Engineer: The target is a DUF2914 domain-containing protein from Terrabacteria group bacterium ANGP1: MAKRFDRSLMAGLVLGALIAASSAPPAVARELPLILITLTSPVSRGHDARVAVRTAPGTQCMLLFHYQAGATAKNLAMPKRADDKGRVSWRWRVDPHAVPGSWPIVVHCTDEFKGSVEQRRLEMPFVVR

The starting antibody Fv, numbered sequentially along each chain, is: VH: EVQLVESGGGLVQPGGSLRLSCSASGFTFSDLWMHWVRQVPGKGLVWISFTFGFGVFKAYADSVRGRFIISRDNAKNTLYLEMNNLRGEDTAVYYCARGGANFKDWGQGTLVTVSS VL: DIQLTQSPDSLAVSLGERATINCKSSQSVFNRYKKADPVNWYQQRPGQPPRLLIHWMSELESGVPDRFSGSGFGTDFTLTITSLQAEDVAIYYCQQGQSFPHTFGQGTKLEIK

Backbone model:
Amino acid sequence: MAKRFDRSLMAGLVLGALIAASSAPPAVARELPLILITLTSPVSRGHDARVAVRTAPGTQCMLLFHYQAGATAKNLAMPKRADDKGRVSWRWRVDPHAVPGSWPIVVHCTDEFKGSVEQRRLEMPFVVR
Amino acid sequence: EVQLVESGGGLVQPGGSLRLSCSASGFTFSDLWMHWVRQVPGKGLVWISFTFGFGVFKAYADSVRGRFIISRDNAKNTLYLEMNNLRGEDTAVYYCARGGANFKDWGQGTLVTVSS
Amino acid sequence: DIQLTQSPDSLAVSLGERATINCKSSQSVFNRYKKADPVNWYQQRPGQPPRLLIHWMSELESGVPDRFSGSGFGTDFTLTITSLQAEDVAIYYCQQGQSFPHTFGQGTKLEIK
Repeated sequence: MAKRFDRSLMAGLVLGALIAASSAPPAVARELPLILITLTSPVSRGHDARVAVRTAPGTQCMLLFHYQAGATAKNLAMPKRADDKGRVSWRWRVDPHAVPGSWPIVVHCTDEFKGSVEQRRLEMPFVVR
Repeated sequence: EVQLVESGGGLVQPGGSLRLSCSASGFTFSDLWMHWVRQVPGKGLVWISFTFGFGVFKAYADSVRGRFIISRDNAKNTLYLEMNNLRGEDTAVYYCARGGANFKDWGQGTLVTVSS
Repeated sequence: DIQLTQSPDSLAVSLGERATINCKSSQSVFNRYKKADPVNWYQQRPGQPPRLLIHWMSELESGVPDRFSGSGFGTDFTLTITSLQAEDVAIYYCQQGQSFPHTFGQGTKLEIK
């Protein structure tokens, strides 16, 4: 009785859940979009690197990289707003004394209005040679 | 309820160092902007530093960059400000604050006096 | 950096009367994506930390009496206190949240006449 109906219901629920999950794109409303456009990686010490992302227009974004402990260049420290097309980018020269290796680079974007906060984070490997 | 309590202020000579603490309760540190804001006695409010993103992101006002270090201990729910090479112009009440575009929650403040 | 200039630097107002404090920004702080100005107002009583009164130009913070109100146009913003009470004696600050570093006005001291 219940078990046969449960198996048929479970199969229907699995199909329904998959269809509902794939057809309900409220994910667009839950988090900011944040898409990598470009990242200069790998990069040699002493050379310029760039990262660019796309998010919602006017969103405040921050960049962090740790190719040695705790260092963030002064001109990269403050949040930047994405432009009218949702683009924001950073350019810097990799410290000639940076430690070679694969380091995390993080872009974090936030949007705050009247106590509501939307945010998104993108973390990627950044290879310094 | 949100509570912020600063400690560690006091009298220090120019060139000296001091470490401030801000104990927080009633919220999760990890997803929120935490700030230090200072006020010279009889003067206005000036933002000096923030941390965000589980303490990963940090920024400083130009007046303190290279001398002050903001940090946090998530296990203790505590924000820190390590102040080095202190100068007379650093004399102020130091507040920790929670917020983003505004500063919604404030501690009671701790006085730092830099004097010969 | 965006400078905020308050006026007057101090004022004295009789109990029960209206106080008006102005704040002018050196450039637009309008957030065109939110269609609003992130201009905030704080009260600081003697010996106490600042207290948020108004956020986003005109939004009253929870627990703040409705005799406080905020308004603005362009780069000019106003805090209004109606029916002034003794506990309203404080220094009042405006602050902008559009651009880092977030900046404050120099403060306006409000006294009872």

Analyst: These structures and outcomes come from structure prediction, so real binding may differ.

Engineer: Is heavy-chain F52N tolerated without loss of affinity?

Analyst: No, predicted affinity falls sharply. In CDR-H2, F52 rests against H108 on a target strand. With asparagine there is no reliable pose, which suggests that a small amide cannot replace the ring's broad packing surface.

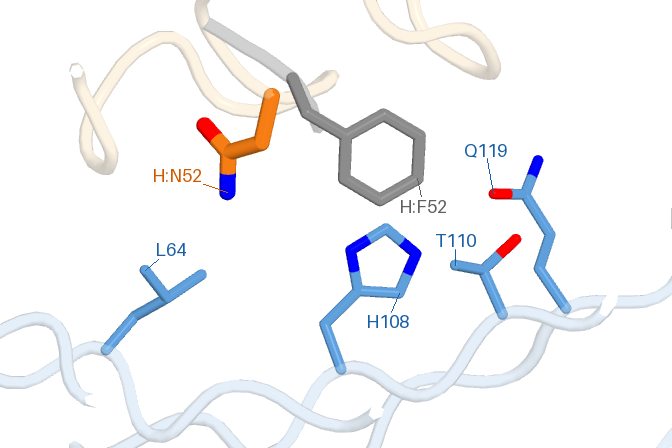
Heavy-chain F52N near target H108, T110 and Q119, with the old side chain gray, the new one orange and target residues blue. These views use one predicted model apiece and draw its polar contacts as dashes; the text counts only contacts that most of the models share.

Engineer: Do light-chain Y33I and F100H together reduce binding?

Analyst: Yes, predicted binding drops steeply. Y33 in CDR-L1 packs against target P57 and G58 and hydrogen-bonds to target D84, while F100 in CDR-L3 covers target Q60 and P79. Isoleucine lacks the hydroxyl and histidine is more polar than phenylalanine, but the complex becomes uncertain and neither substitution can be singled out.

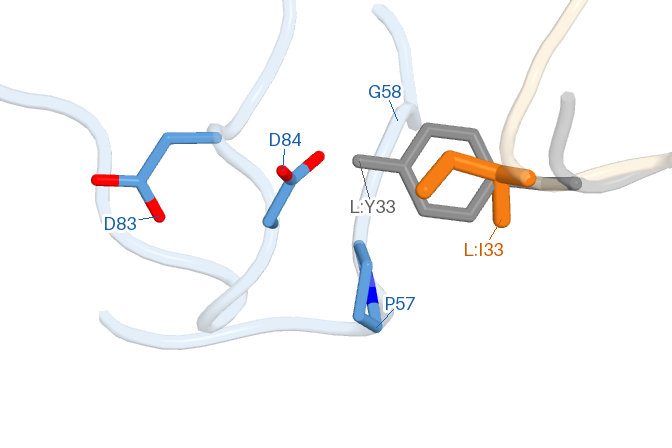
Light-chain Y33I beside target P57, G58, D83 and D84.

Engineer: Does light-chain Q98E favour or disfavour binding?

Analyst: Neither, by prediction, so the template stays. This CDR-L3 glutamine lies along target R81 and hydrogen-bonds to it. Glutamate keeps the packing and backbone bond, forms a salt bridge there and adds a backbone bond to target Q60. The cost of stripping water from the charges may cancel the gain.

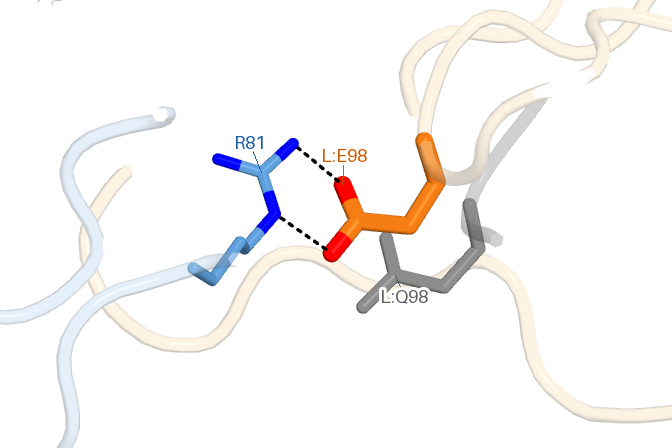
Light-chain Q98E beside target R81.

Engineer: Is light-chain F100S tolerated on its own?

Analyst: No, a large loss of affinity is expected, and the binder has no dependable placement. Serine is probably too small and polar to cover target Q60 and P79 as the ring does.

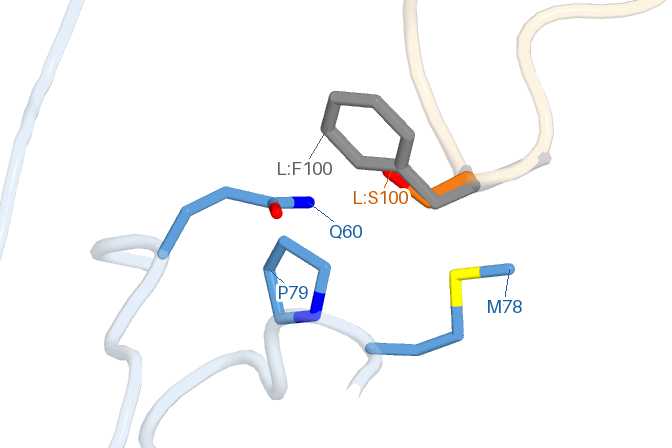
Light-chain F100S near target Q60, M78 and P79, with the variant laid onto the earlier pose.

Engineer: Do light-chain Q98Y and F100Y together reduce binding?

Analyst: No, they increase predicted binding, and this variant becomes the template. Y98 gives up glutamine's side-chain hydrogen bond to target R81 but keeps the backbone bond and packing. Y100 now covers the target loop at M78 and P79 rather than Q60 and P79, and heavy-chain F52 gains contact with target M62. Aromatic rings suit arginine, methionine and proline alike, so either substitution could be responsible.

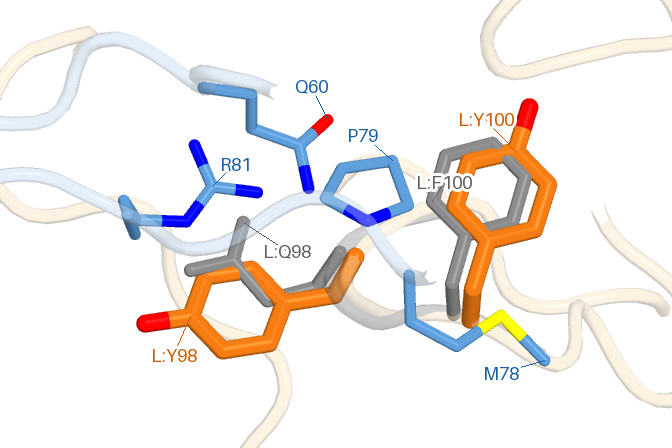
Light-chain F100Y and Q98Y near target Q60, M78, P79 and R81, with the old binder laid onto the new pose.

Engineer: How does heavy-chain F54L bear on binding?

Analyst: It has little predicted effect, and the template is kept. Neither side chain makes lasting target contact from this CDR-H2 position. Heavy-chain D31 loses its hydrogen bond to target Q119 at no evident cost.

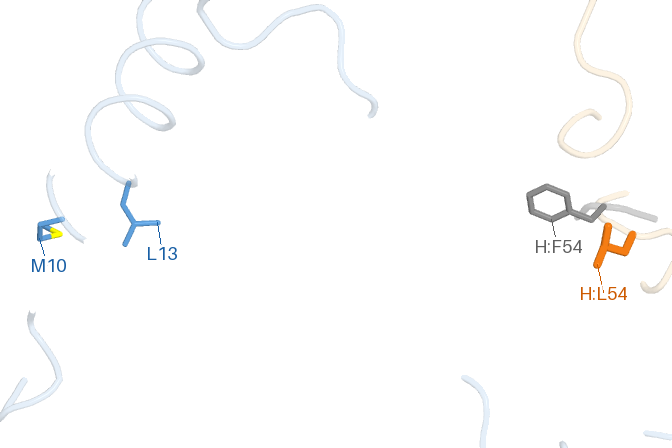
Heavy-chain F54L with target M10 and L13.

Engineer: Can light-chain Y100V be made without losing affinity?

Analyst: No, modelled affinity falls heavily, and no convincing pose remains. Valine is hydrophobic but short, and probably cannot span target M78 and P79. Taken with serine, this points to a need for a large ring.

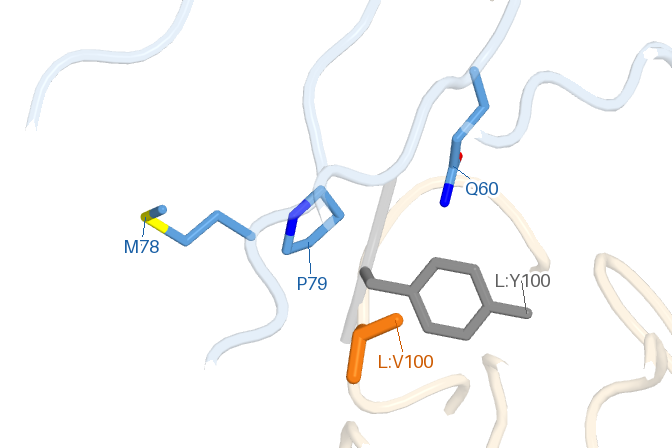
Light-chain Y100V near target Q60, M78 and P79.

Engineer: Does heavy-chain S30V weaken binding?

Analyst: No, predicted binding holds, but the template is unchanged. Neither serine nor valine steadily engages the target from this CDR-H1 position. Heavy-chain A59 picks up contact with target M78, without apparent benefit.

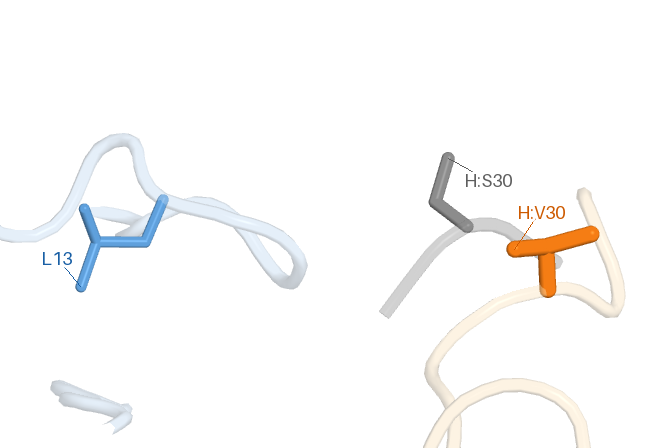
Heavy-chain S30V with target L13.

Engineer: Comment on whether heavy-chain F57L favours or disfavours binding.

Analyst: It favours binding in the prediction and is carried forward. F57 in CDR-H2 sits on target strand residues M62, L64, V106 and H108, and leucine keeps all but V106. Heavy-chain F52 shifts from target M62 to Q119, heavy-chain R65 reaches target A77, and light-chain P101 meets target M78. Heavy-chain W33 leaves target M62, and heavy-chain D31 loses its bond to target Q119. A smaller hydrophobic side chain may let its neighbours settle better.

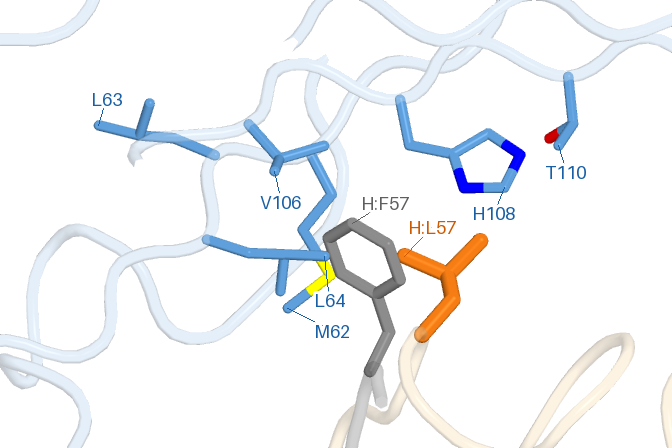
Heavy-chain F57L near target M62, L64, V106 and H108.

Engineer: Is heavy-chain G100F tolerated?

Analyst: No, predicted affinity is lower. This CDR-H3 glycine only grazes target E112. Phenylalanine packs against target Q60 and T110, and heavy-chain W33 gains contacts with target H108 and Q119. However, heavy-chain A101 loses its backbone bond to target E112, and heavy-chain F52 and R65 leave target T110 and A77, respectively. The ring seems to displace useful contacts.

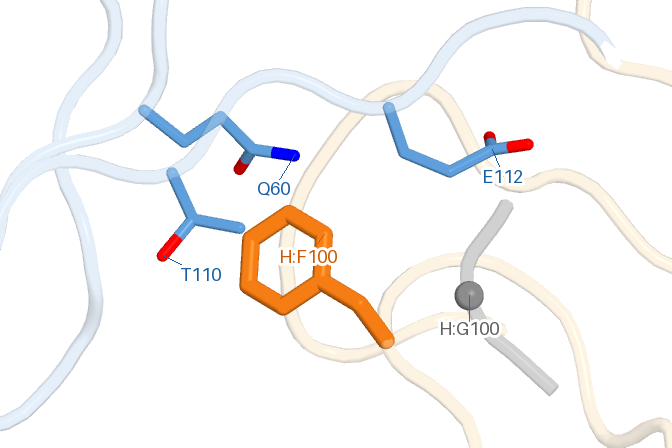
Heavy-chain G100F near target Q60, T110 and E112.

Engineer: Does heavy-chain K58A reduce binding?

Analyst: Yes, it is expected to. The CDR-H2 lysine only brushes target M62, and alanine only brushes target A77, so direct contacts explain little. Light-chain H55 gains target K114, but heavy-chain F52 and R65 again leave target T110 and A77. The lysine may help position its loop.

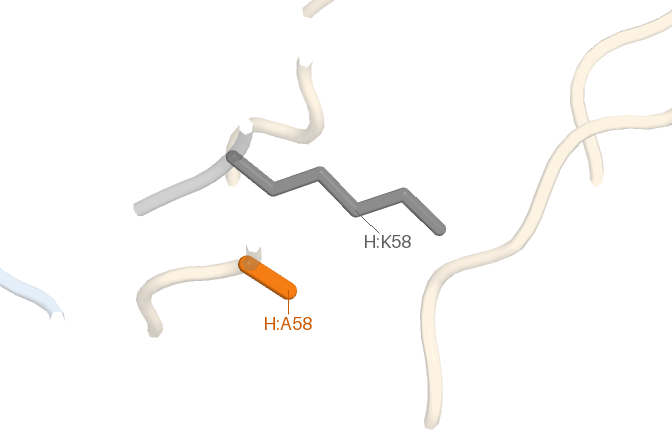
Heavy-chain K58A, with no target residue close enough to draw.

Engineer: Does light-chain S99T help or hinder binding?

Analyst: Neither, as modelled, and the template stands. Serine in CDR-L3 skims target Q60 and R81, while threonine skims only Q60. The extra methyl group appears to find little to pack against.

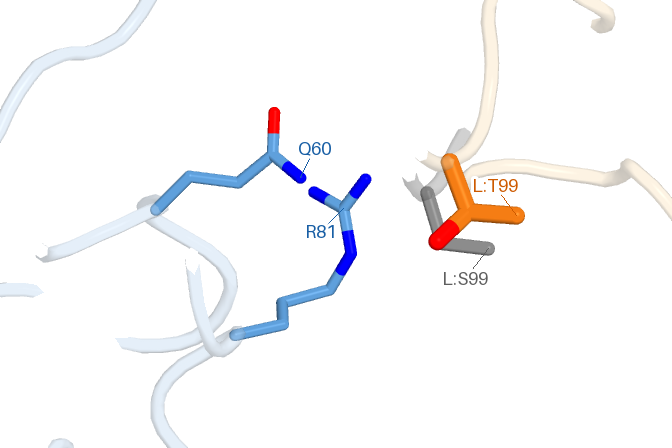
Light-chain S99T near target Q60 and R81.

Engineer: Does affinity survive light-chain Y98T?

Analyst: No, the predicted loss is large. Threonine keeps the backbone bond to target R81 and adds another to target Q60, but no longer packs along the arginine. Heavy-chain R65 also leaves target A77. Glutamine, glutamate and tyrosine all lie against target R81, so reach probably matters here.

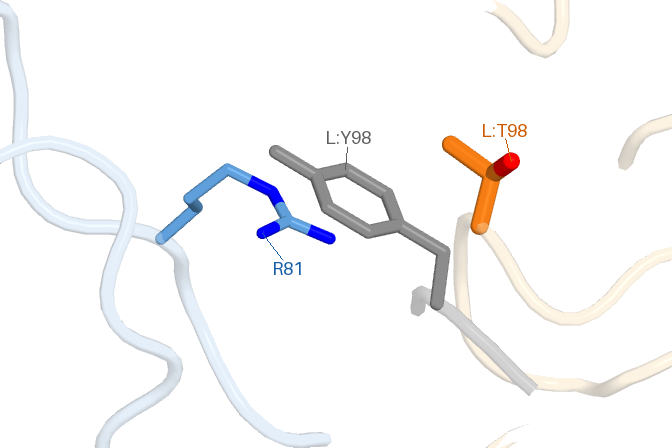
Light-chain Y98T beside target R81.

Engineer: Does heavy-chain G100R reduce binding?

Analyst: Yes, greatly, according to the prediction. Unlike glycine, arginine packs against target E112 and V117, yet it forms no salt bridge with the glutamate. Heavy-chain V56 gains target L64, but heavy-chain W33 and F52 both leave target T110, and light-chain P101 leaves target M78. As with phenylalanine, bulk here appears to unsettle the surrounding packing.

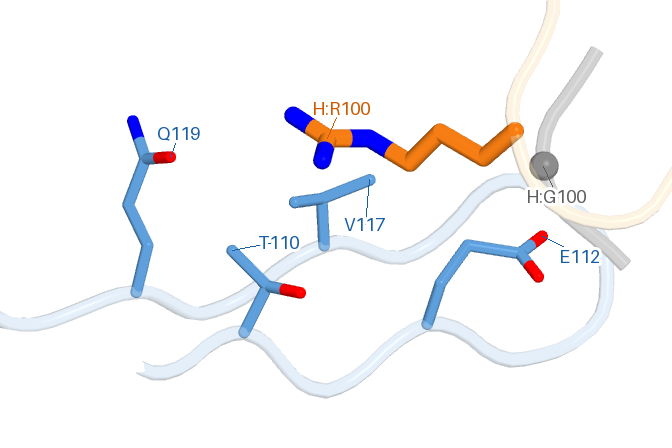
Heavy-chain G100R near target T110, E112, V117 and Q119.

Engineer: Does heavy-chain F54D favour or disfavour binding?

Analyst: It favours predicted binding and joins the template. Where phenylalanine has no stable contact, aspartate forms a salt bridge with R121 on a target strand. Since leucine changes little here, the gain probably comes from the charge pairing rather than from removing the ring.

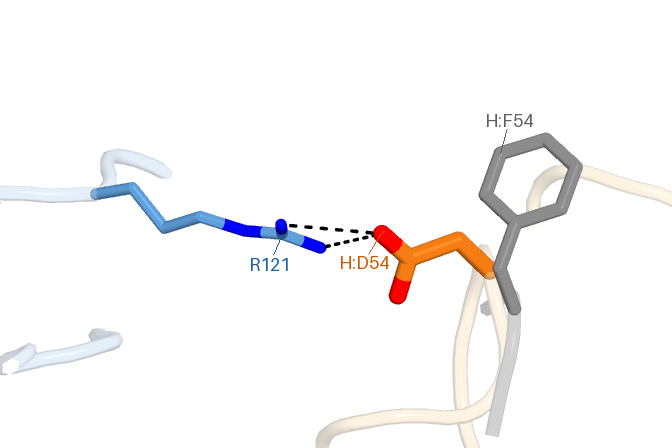
Heavy-chain F54D beside target R121.

Engineer: Which design is best overall?

Analyst: The one carrying heavy-chain F54D and F57L with light-chain Q98Y and F100Y. It has a confidently modelled interface and is predicted to bind far better than the start: VH: EVQLVESGGGLVQPGGSLRLSCSASGFTFSDLWMHWVRQVPGKGLVWISFTFGDGVLKAYADSVRGRFIISRDNAKNTLYLEMNNLRGEDTAVYYCARGGANFKDWGQGTLVTVSS VL: DIQLTQSPDSLAVSLGERATINCKSSQSVFNRYKKADPVNWYQQRPGQPPRLLIHWMSELESGVPDRFSGSGFGTDFTLTITSLQAEDVAIYYCQQGYSYPHTFGQGTKLEIK

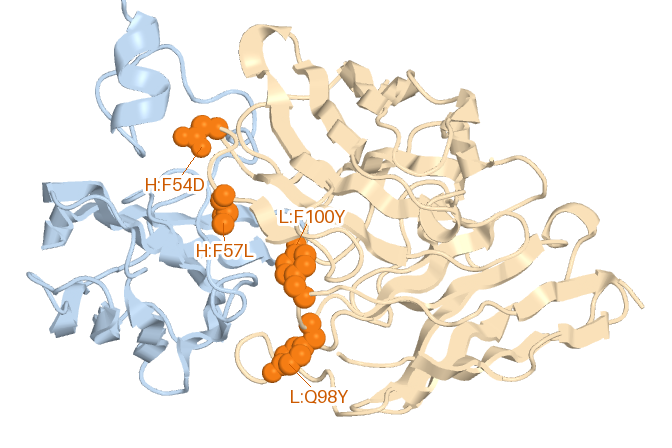
The final complex, with the target pale blue, the binder pale orange and side chains that differ from the start as orange spheres.

Engineer: What does this target want from a binder?

Analyst: The predictions favour hydrophobic cover for its strands, with heavy-chain F52 over target H108, T110, V117 and Q119, heavy-chain W33 alongside, and leucine at heavy-chain 57 against target M62 and H108. They also favour phenylalanine or tyrosine at light-chain 100 over target P79, and a side chain at light-chain 98 long enough to lie along target R81.

Around that packing, an acid at heavy-chain 54 pairs with target R121. Light-chain R32, K34 and E59 pair with target D84, D111 and K114, respectively, and light-chain Y33 and W56 add aromatic contacts, though none of these light-chain residues is tested alone.

The predictions argue against small side chains at heavy-chain 52 or light-chain 98 and 100, against trimming heavy-chain K58, and against bulk at heavy-chain G100, where new contacts come at the expense of existing ones.